# Side-chain preferences of an antibody Fv against a bacterial HTH cro/C1-type protein

An arginine on a helix near the N-terminus marks the site examined here, offering both a charged tip and a long aliphatic stem for packing. It belongs to a bacterial HTH cro/C1-type domain-containing protein, against which a series of antibody Fv mutants was ranked. Every structure and outcome below was computed, and none was measured.

Target sequence: MKNSIKVERARHDLTQEALAERLGVSRQTINSMEKGKYVPSTVLALKLADVFGVGVEALFALEESDWQKG

Starting Fv: VH: EVQLVQSGAEVKKPGESLKISCKGSGYTSTRVFIGWVRQMPGKGLEWMGIIHFYYGATRYSPSFQGQVTISADKSITTAYLQWSSLKASDTAMYYCARSAYFGYFEYWGQGTLVTVSS VL: DIVMTQTPLSSPVTLGQPASISCRSSQSLELPLGYTALSWLQQRPGQPPRLLIYDASNRASGVPDRFSGSGAGTDFTLKISRVEAEDVGVYYCMQKLKYPWTFGGGTKVEIK

A model of the two together, with the target as the first chain:
């Protein structure tokens, strides 16, 4: 799954720590999501969209590998 | 329906303080952005700054940083734009606008005309 | 800051004829995942601004289909297929890619 969390965070002039505080998660969780090492839950994805004031599809897109058994 | 109602026109002298308001109605969420836009007489539009109501976080355009204060009172769904000491160059129309969940400003207040003259 | 340049400054148009407004940005307004951080606003005489187009080409709610937006990267166009009397006003492009958000200088559409 592709994500644009780092881009949107920069557009809002937020540090990883500031974003983590707003979401109630650790800074490490933000870093892992930005690097694609952690796929957020539905609730966390919706919270991210809310913090940035964008639709979920502006933050996340499916890749072909997401449809494959893994 | 979403509405933004701004406070009435102001006639002020240089050096006076001023606080104008933008009251929202027709929505219950405080998870919105409110922005302020200046339009000097006969001129175009300028973003002054924004505030996120829920977080209270403000961001100012550089030319307005330190010149105005943007604030919010969530309990009455109201944003404020405030000057500690007005200048004649502050004579302008001031608009507030609300950004919806999709990140664009679809709702605008009617404007507040501020006239600053000796 | 991202500079937004609009042309023409004024567009006198005969009723029922098309109008075309150009906007150029000093850098690309493209976002990841195929979104474009460009909006068009309309300001009728004596009125507040009104959102017409978002993401370069999507009409906002209640905007007539005679308004269309197009373009990508740094070059964008707003077209009015048949100008009506109520379309008189000033049109602004606006970028929201990078703060501070900036407007074009405006294009005045008027009936000749």

HC and LC denote the binder's heavy and light chains, and numbering is sequential along each chain. In the starting model, that arginine, target R11, met LC L31 and the backbones of LC K96 and L97. Each mutant was built on the best design so far, called the current lead, and compared with it.

## 1. HC F33N + HC Y55V

HC F33 in CDR-H1 rested against target H12, and HC Y55 in CDR-H2 lay against target R22 and V51. Replacing them with asparagine and valine was predicted to be strongly deleterious. The mutant could not be placed reliably on the target. Removing two aromatic rings probably cost packing surface, although their contributions could not be separated.

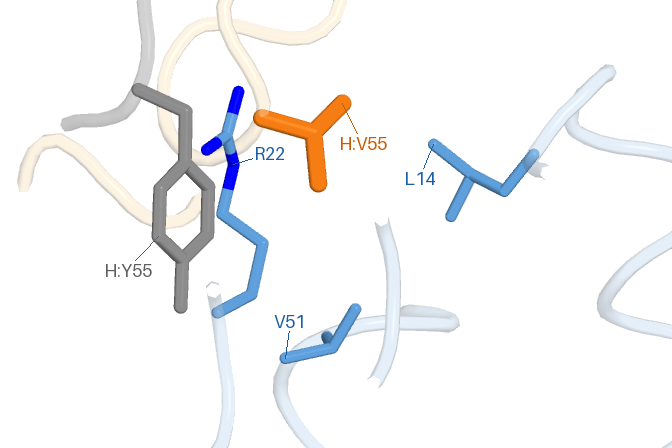
HC Y55V is shown near target L14, R22 and V51, with the old side chain in gray, the new one in orange and target residues in blue. Dashes in these pictures mark polar contacts in a single prediction; only those that persist from model to model count as bonds in the text.

## 2. HC F102S + HC G103N

Serine and asparagine went into CDR-H3, where HC F102 grazed target G53 and V54 and HC G103 made no lasting contact. The predicted effect was negative, and the starting design remained the current lead. No dependable binding geometry emerged. Loss of the ring, loss of glycine's backbone freedom, or both may have been responsible.

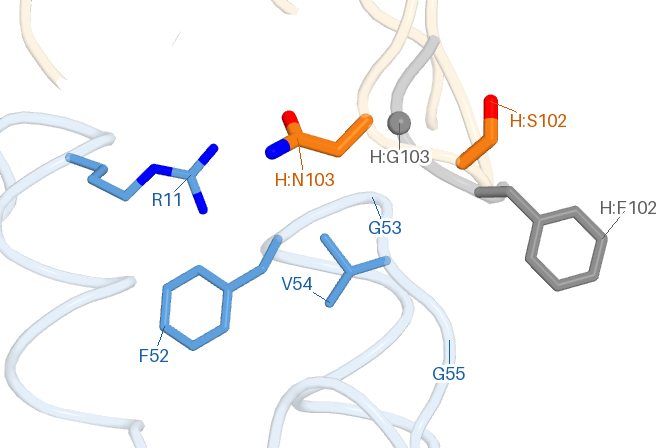
HC F102S + HC G103N are shown with target R11 and F52 through G55.

## 3. HC Y101R + LC K96E

Arginine replaced HC Y101, which leaned on target V54 from CDR-H3, and glutamate replaced LC K96, whose backbone in CDR-L3 hydrogen-bonded to target R11. The pair was expected to help, and this mutant became the current lead.

HC R101 kept the packing against target V54 and added a hydrogen bond to its backbone. LC E96 only brushed target R11, and LC L97 lost its backbone bond to that residue. Elsewhere, HC F102 settled against target G53, and LC Y99 against target H12 and D13. The gain may have come from this wider adjustment, and could not be assigned to either edit.

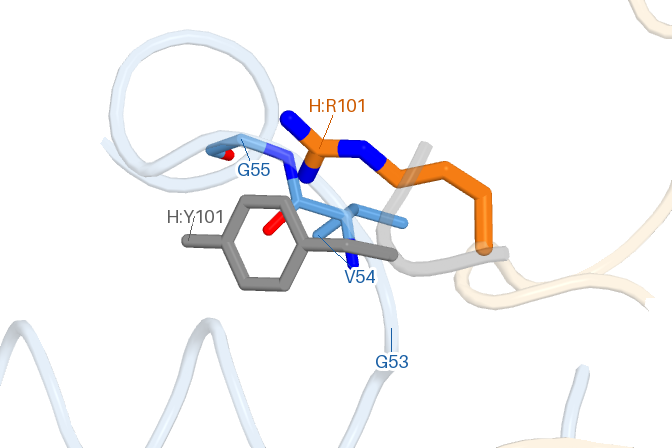
HC Y101R is shown with target G53, V54 and G55, with the old binder overlaid on the new pose.

## 4. HC F102Q

In the current lead, HC F102 lay against target R11, H12 and G53, and its backbone hydrogen-bonded to R11 and to the G53 backbone. Glutamine here was expected to hurt greatly and was not kept. Modelling gave no reliable complex. Because glutamine retains the same backbone groups, this single edit suggested that the phenyl ring itself mattered.

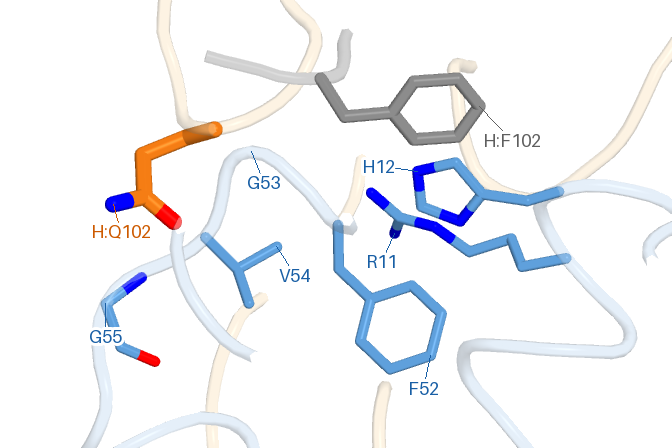
HC F102Q is overlaid on the earlier design's pose, beside target R11, H12 and F52 through G55.

## 5. HC F33R + LC L97I

Arginine replaced HC F33, then in only light contact with target H12, V51 and G53, while isoleucine replaced LC L97, which skimmed target R11. The combination was predicted to be neutral, leaving the current lead in place. HC R33 hydrogen-bonded to target H12 and the V51 backbone, and LC I97 stayed marginal. The new bonds may only have repaid the cost of drawing a charged group out of water.

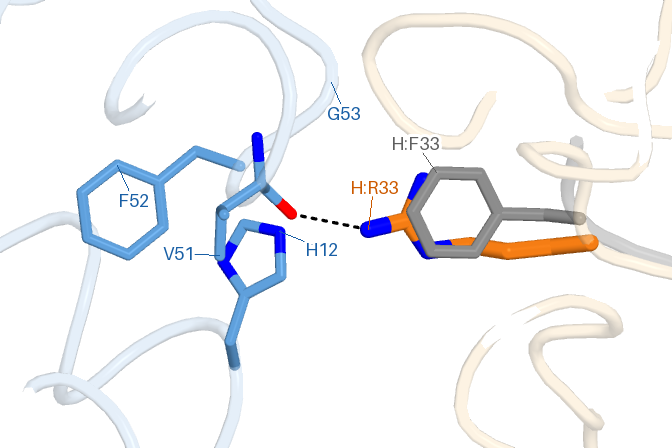
HC F33R is shown with target H12, V51, F52 and G53.

## 6. LC L33F

LC L33 in CDR-L1 sat against target S4 and the stretch from A58 to A61. With phenylalanine in its place the predicted effect was positive, and the edit was carried forward. The ring kept target A58 through A61 and reached K2 and N3 in place of S4, while HC F33 regained its packing on target H12. A larger, flat hydrophobic group probably bridged these two target segments more fully.

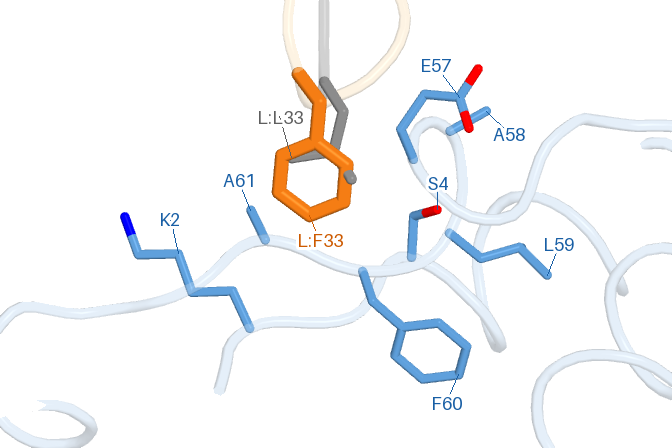
LC L33F is shown with target K2, S4 and E57 through A61.

## 7. HC A57D

Aspartate replaced HC A57, a CDR-H2 residue that just reached target R22. The edit was expected to make no appreciable difference and was set aside. HC D57 formed a salt bridge with target R22, and HC R59 gained a hydrogen bond to the target D13 backbone. Salt bridges open to water often add little, which may have applied here.

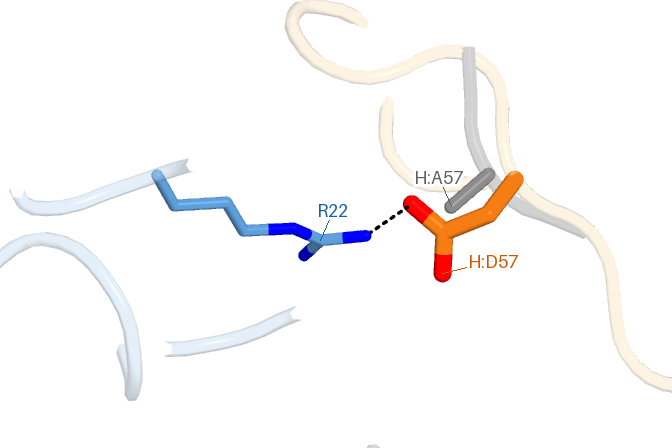
HC A57D is shown beside target R22.

## 8. HC F102Y + LC P32G

HC F102 contacted target R11, H12 and G53, and LC P32 in CDR-L1 rested on target S4 and V7. Changing them to tyrosine and glycine was predicted to be highly deleterious, so neither edit was retained. HC Y102 kept target H12 and the backbone bond with G53, but no longer packed against R11 or G53. LC G32 had no persistent contact. A poorly accommodated hydroxyl and a loosened loop were both plausible causes.

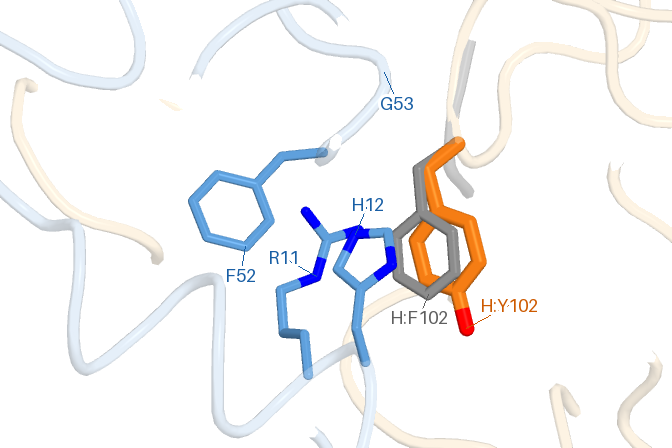
HC F102Y is shown with target R11, H12, F52 and G53.

## 9. HC A100V

HC A100 in CDR-H3, which had a glancing contact with target G53, became valine. The predicted effect was neutral, and the current lead stood. Valine made no sustained contact with the target, although HC R59 again bonded to the target D13 backbone. The added bulk apparently lay outside the interface.

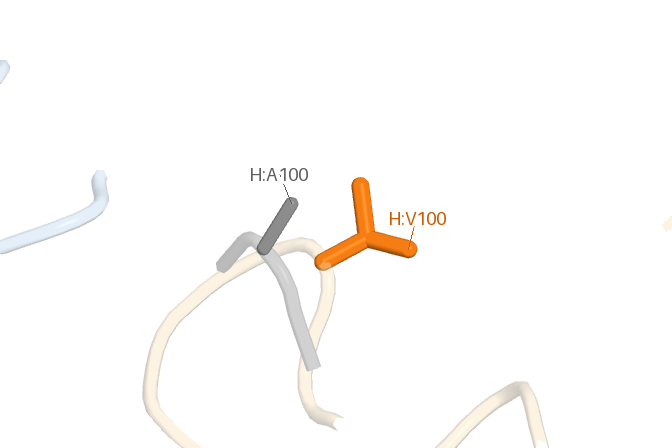
HC A100V is shown with no target residue close enough to be drawn.

## 10. HC R31N + HC Y55W

Asparagine replaced HC R31, which packed and formed a salt bridge with target D50 from CDR-H1, and tryptophan replaced HC Y55, which lay along target R22. Together they were expected to hurt and were dropped. HC N31 hydrogen-bonded to both the side chain and backbone of target D50, while HC W55 still met target R22. Neutral bonds may have been a poor substitute for the charge pair, but a penalty from the larger ring could not be excluded.

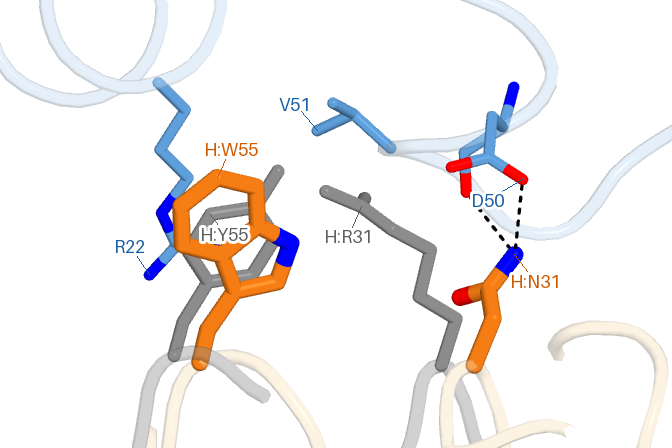
HC R31N + HC Y55W are shown with target R22, D50 and V51.

## 11. LC P32G + LC Y35N

Within CDR-L1, LC P32 covered target S4 and V7, and LC Y35 covered target E57 and A58. For glycine and asparagine at these positions, the predicted effect was negative, and the current lead was unchanged. Only faint contacts remained, LC G32 with target S4 and LC N35 with target A58. Lost packing probably outweighed the hydrogen bond that HC R59 gained to the target D13 backbone.

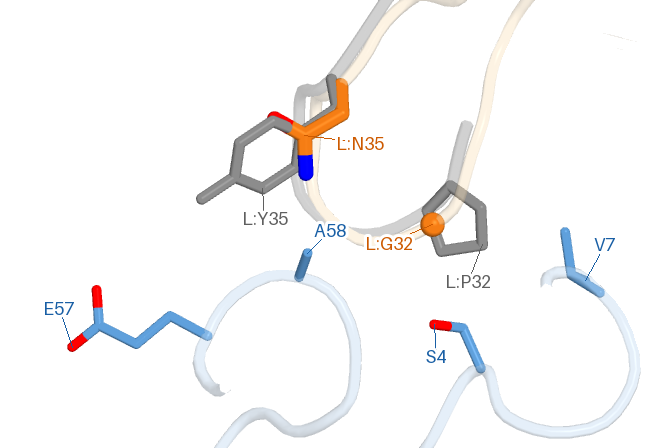
LC P32G + LC Y35N are shown with target S4, V7, E57 and A58.

## 12. HC F33I + LC L31W

Isoleucine replaced HC F33, which abutted target H12, and tryptophan replaced LC L31, which abutted target R11. This mutant was predicted to be severely deleterious and went no further. Its position on the target was uncertain, so contacts could not explain the result. Tryptophan may have crowded the target helix, or branched isoleucine may have fitted poorly beside the histidine.

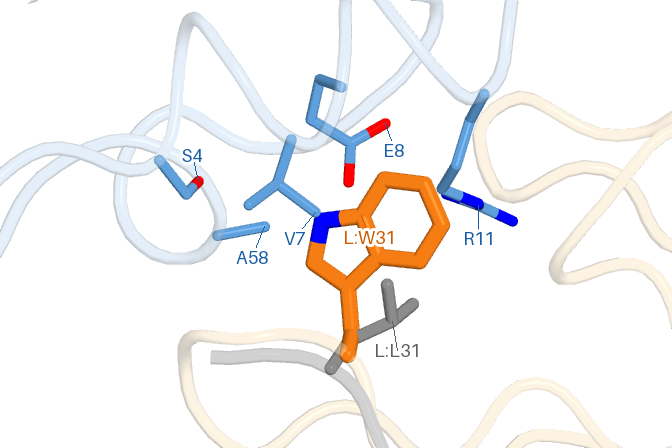
LC L31W is overlaid on the earlier design's pose, beside target S4, V7, E8, R11 and A58.

## 13. LC F33P

LC F33 spanned target K2, N3 and A58 through A61. Proline in its place was expected to hurt substantially, and phenylalanine stayed. LC P33 reached only target A58, L59 and A61. Neighbouring LC P32 traded its packing on target S4 and V7 for a backbone hydrogen bond to S4, LC L31 picked up target V7, and HC F102 lost its packing on target G53. A second consecutive proline probably reshaped the loop as well as covering less surface.

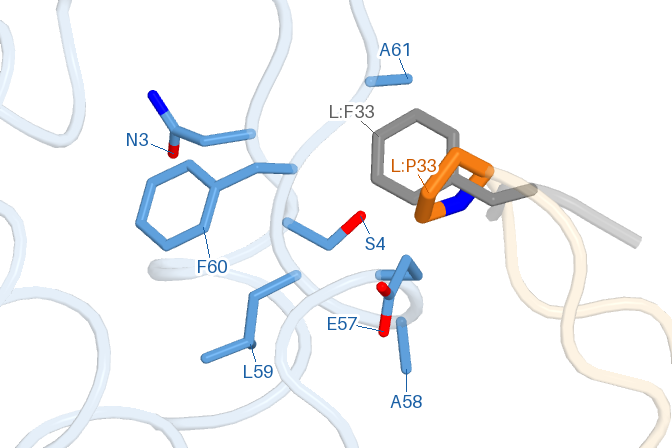
LC F33P is shown with target N3, S4 and E57 through A61.

## 14. HC R101K

HC R101, which rested on target V54, was exchanged for lysine. The edit was predicted to be neutral and was not adopted. Lysine only grazed target G53 and V54, while HC R59 gained its bond to the target D13 backbone. This suggested that arginine offered little here beyond what another flexible cation could supply.

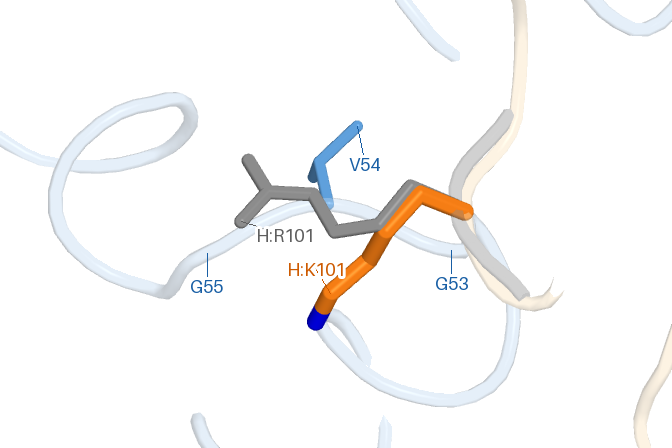
HC R101K is shown with target G53, V54 and G55.

## 15. HC R101Y + LC E96S

Tyrosine returned in place of HC R101, which contacted target V54. Serine replaced LC E96, whose backbone hydrogen-bonded to target R11 in the model of the current lead. The predicted effect was strongly positive, and both edits were carried forward.

HC Y101 packed against target V54 and hydrogen-bonded to the G55 backbone. LC S96 kept the bond to target R11, and HC R59 bonded to the target D13 backbone. Mutant 3 had improved while losing this same tyrosine, so one reading was that lysine at LC 96 had been unfavorable and that a small residue suited this backbone contact. Neither edit was tested alone.

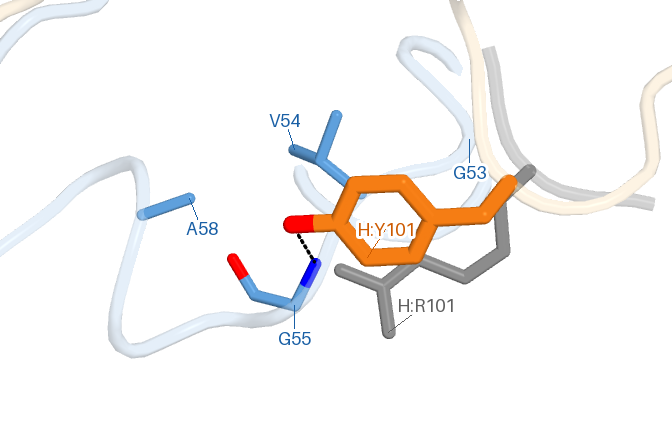
HC R101Y is shown with target G53, V54, G55 and A58.

## 16. LC P32L

LC P32, still seated on target S4 and V7, became leucine. The edit was predicted to be strongly deleterious and was not kept. No trustworthy bound arrangement was obtained. Both mutants with glycine here had also ranked lower, which suggested that the site favored proline's compact, rigid ring over either flexibility or hydrophobic bulk.

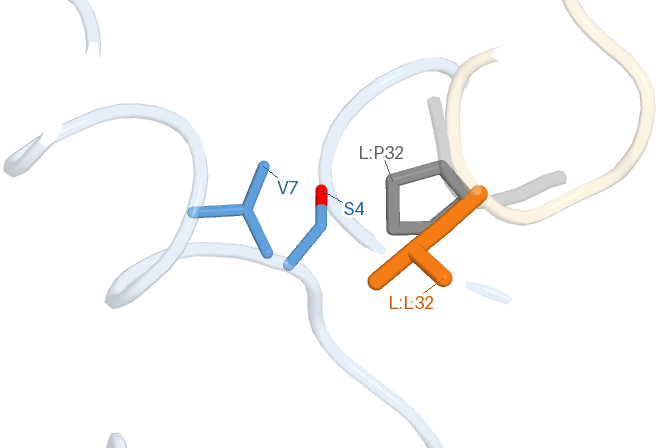
LC P32L is shown with target S4 and V7.

## The top-ranked design

Mutant 15 was the best overall, with predicted binding far better than that of the start. Because HC Y101 had been restored, its net edits were LC L33F + LC K96S. Its interface was modelled with confidence.

Final Fv: VH: EVQLVQSGAEVKKPGESLKISCKGSGYTSTRVFIGWVRQMPGKGLEWMGIIHFYYGATRYSPSFQGQVTISADKSITTAYLQWSSLKASDTAMYYCARSAYFGYFEYWGQGTLVTVSS VL: DIVMTQTPLSSPVTLGQPASISCRSSQSLELPFGYTALSWLQQRPGQPPRLLIYDASNRASGVPDRFSGSGAGTDFTLKISRVEAEDVGVYYCMQSLKYPWTFGGGTKVEIK

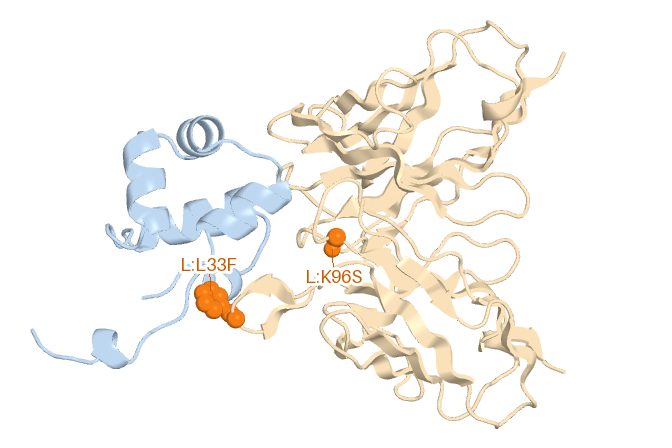
The whole final complex is shown with the target in pale blue, the binder in pale orange and side chains that differ from the start as orange spheres.

## What the predictions favored

At the centre of the site, the predictions favored phenylalanine at HC 102, packed against target R11, H12 and G53 and bonded backbone to backbone with G53. In CDR-L1 they favored proline at LC 32 against target S4 and V7, followed by phenylalanine at LC 33 bridging target K2 through S4 and A58 through A61. Single edits supported all three preferences.

Evidence elsewhere came mainly from paired edits. Tyrosine at HC 101 with a small serine at LC 96 was the best combination tried at those positions. The top design also kept leucine at LC 31 against target R11, arginine at HC 31 paired with target D50, and aromatic rings at HC 33, HC 55 and LC 35, although a mutant with arginine at HC 33 was tolerated.

The predictions disfavored polar replacements at HC 102, any tested change to LC P32, proline at LC 33, and mutants that exchanged contacting rings for smaller side chains. Extra polar bonds from HC 33 or HC 57 brought no evident gain. Overall, the models favored closely fitted rings on loops that held their shape.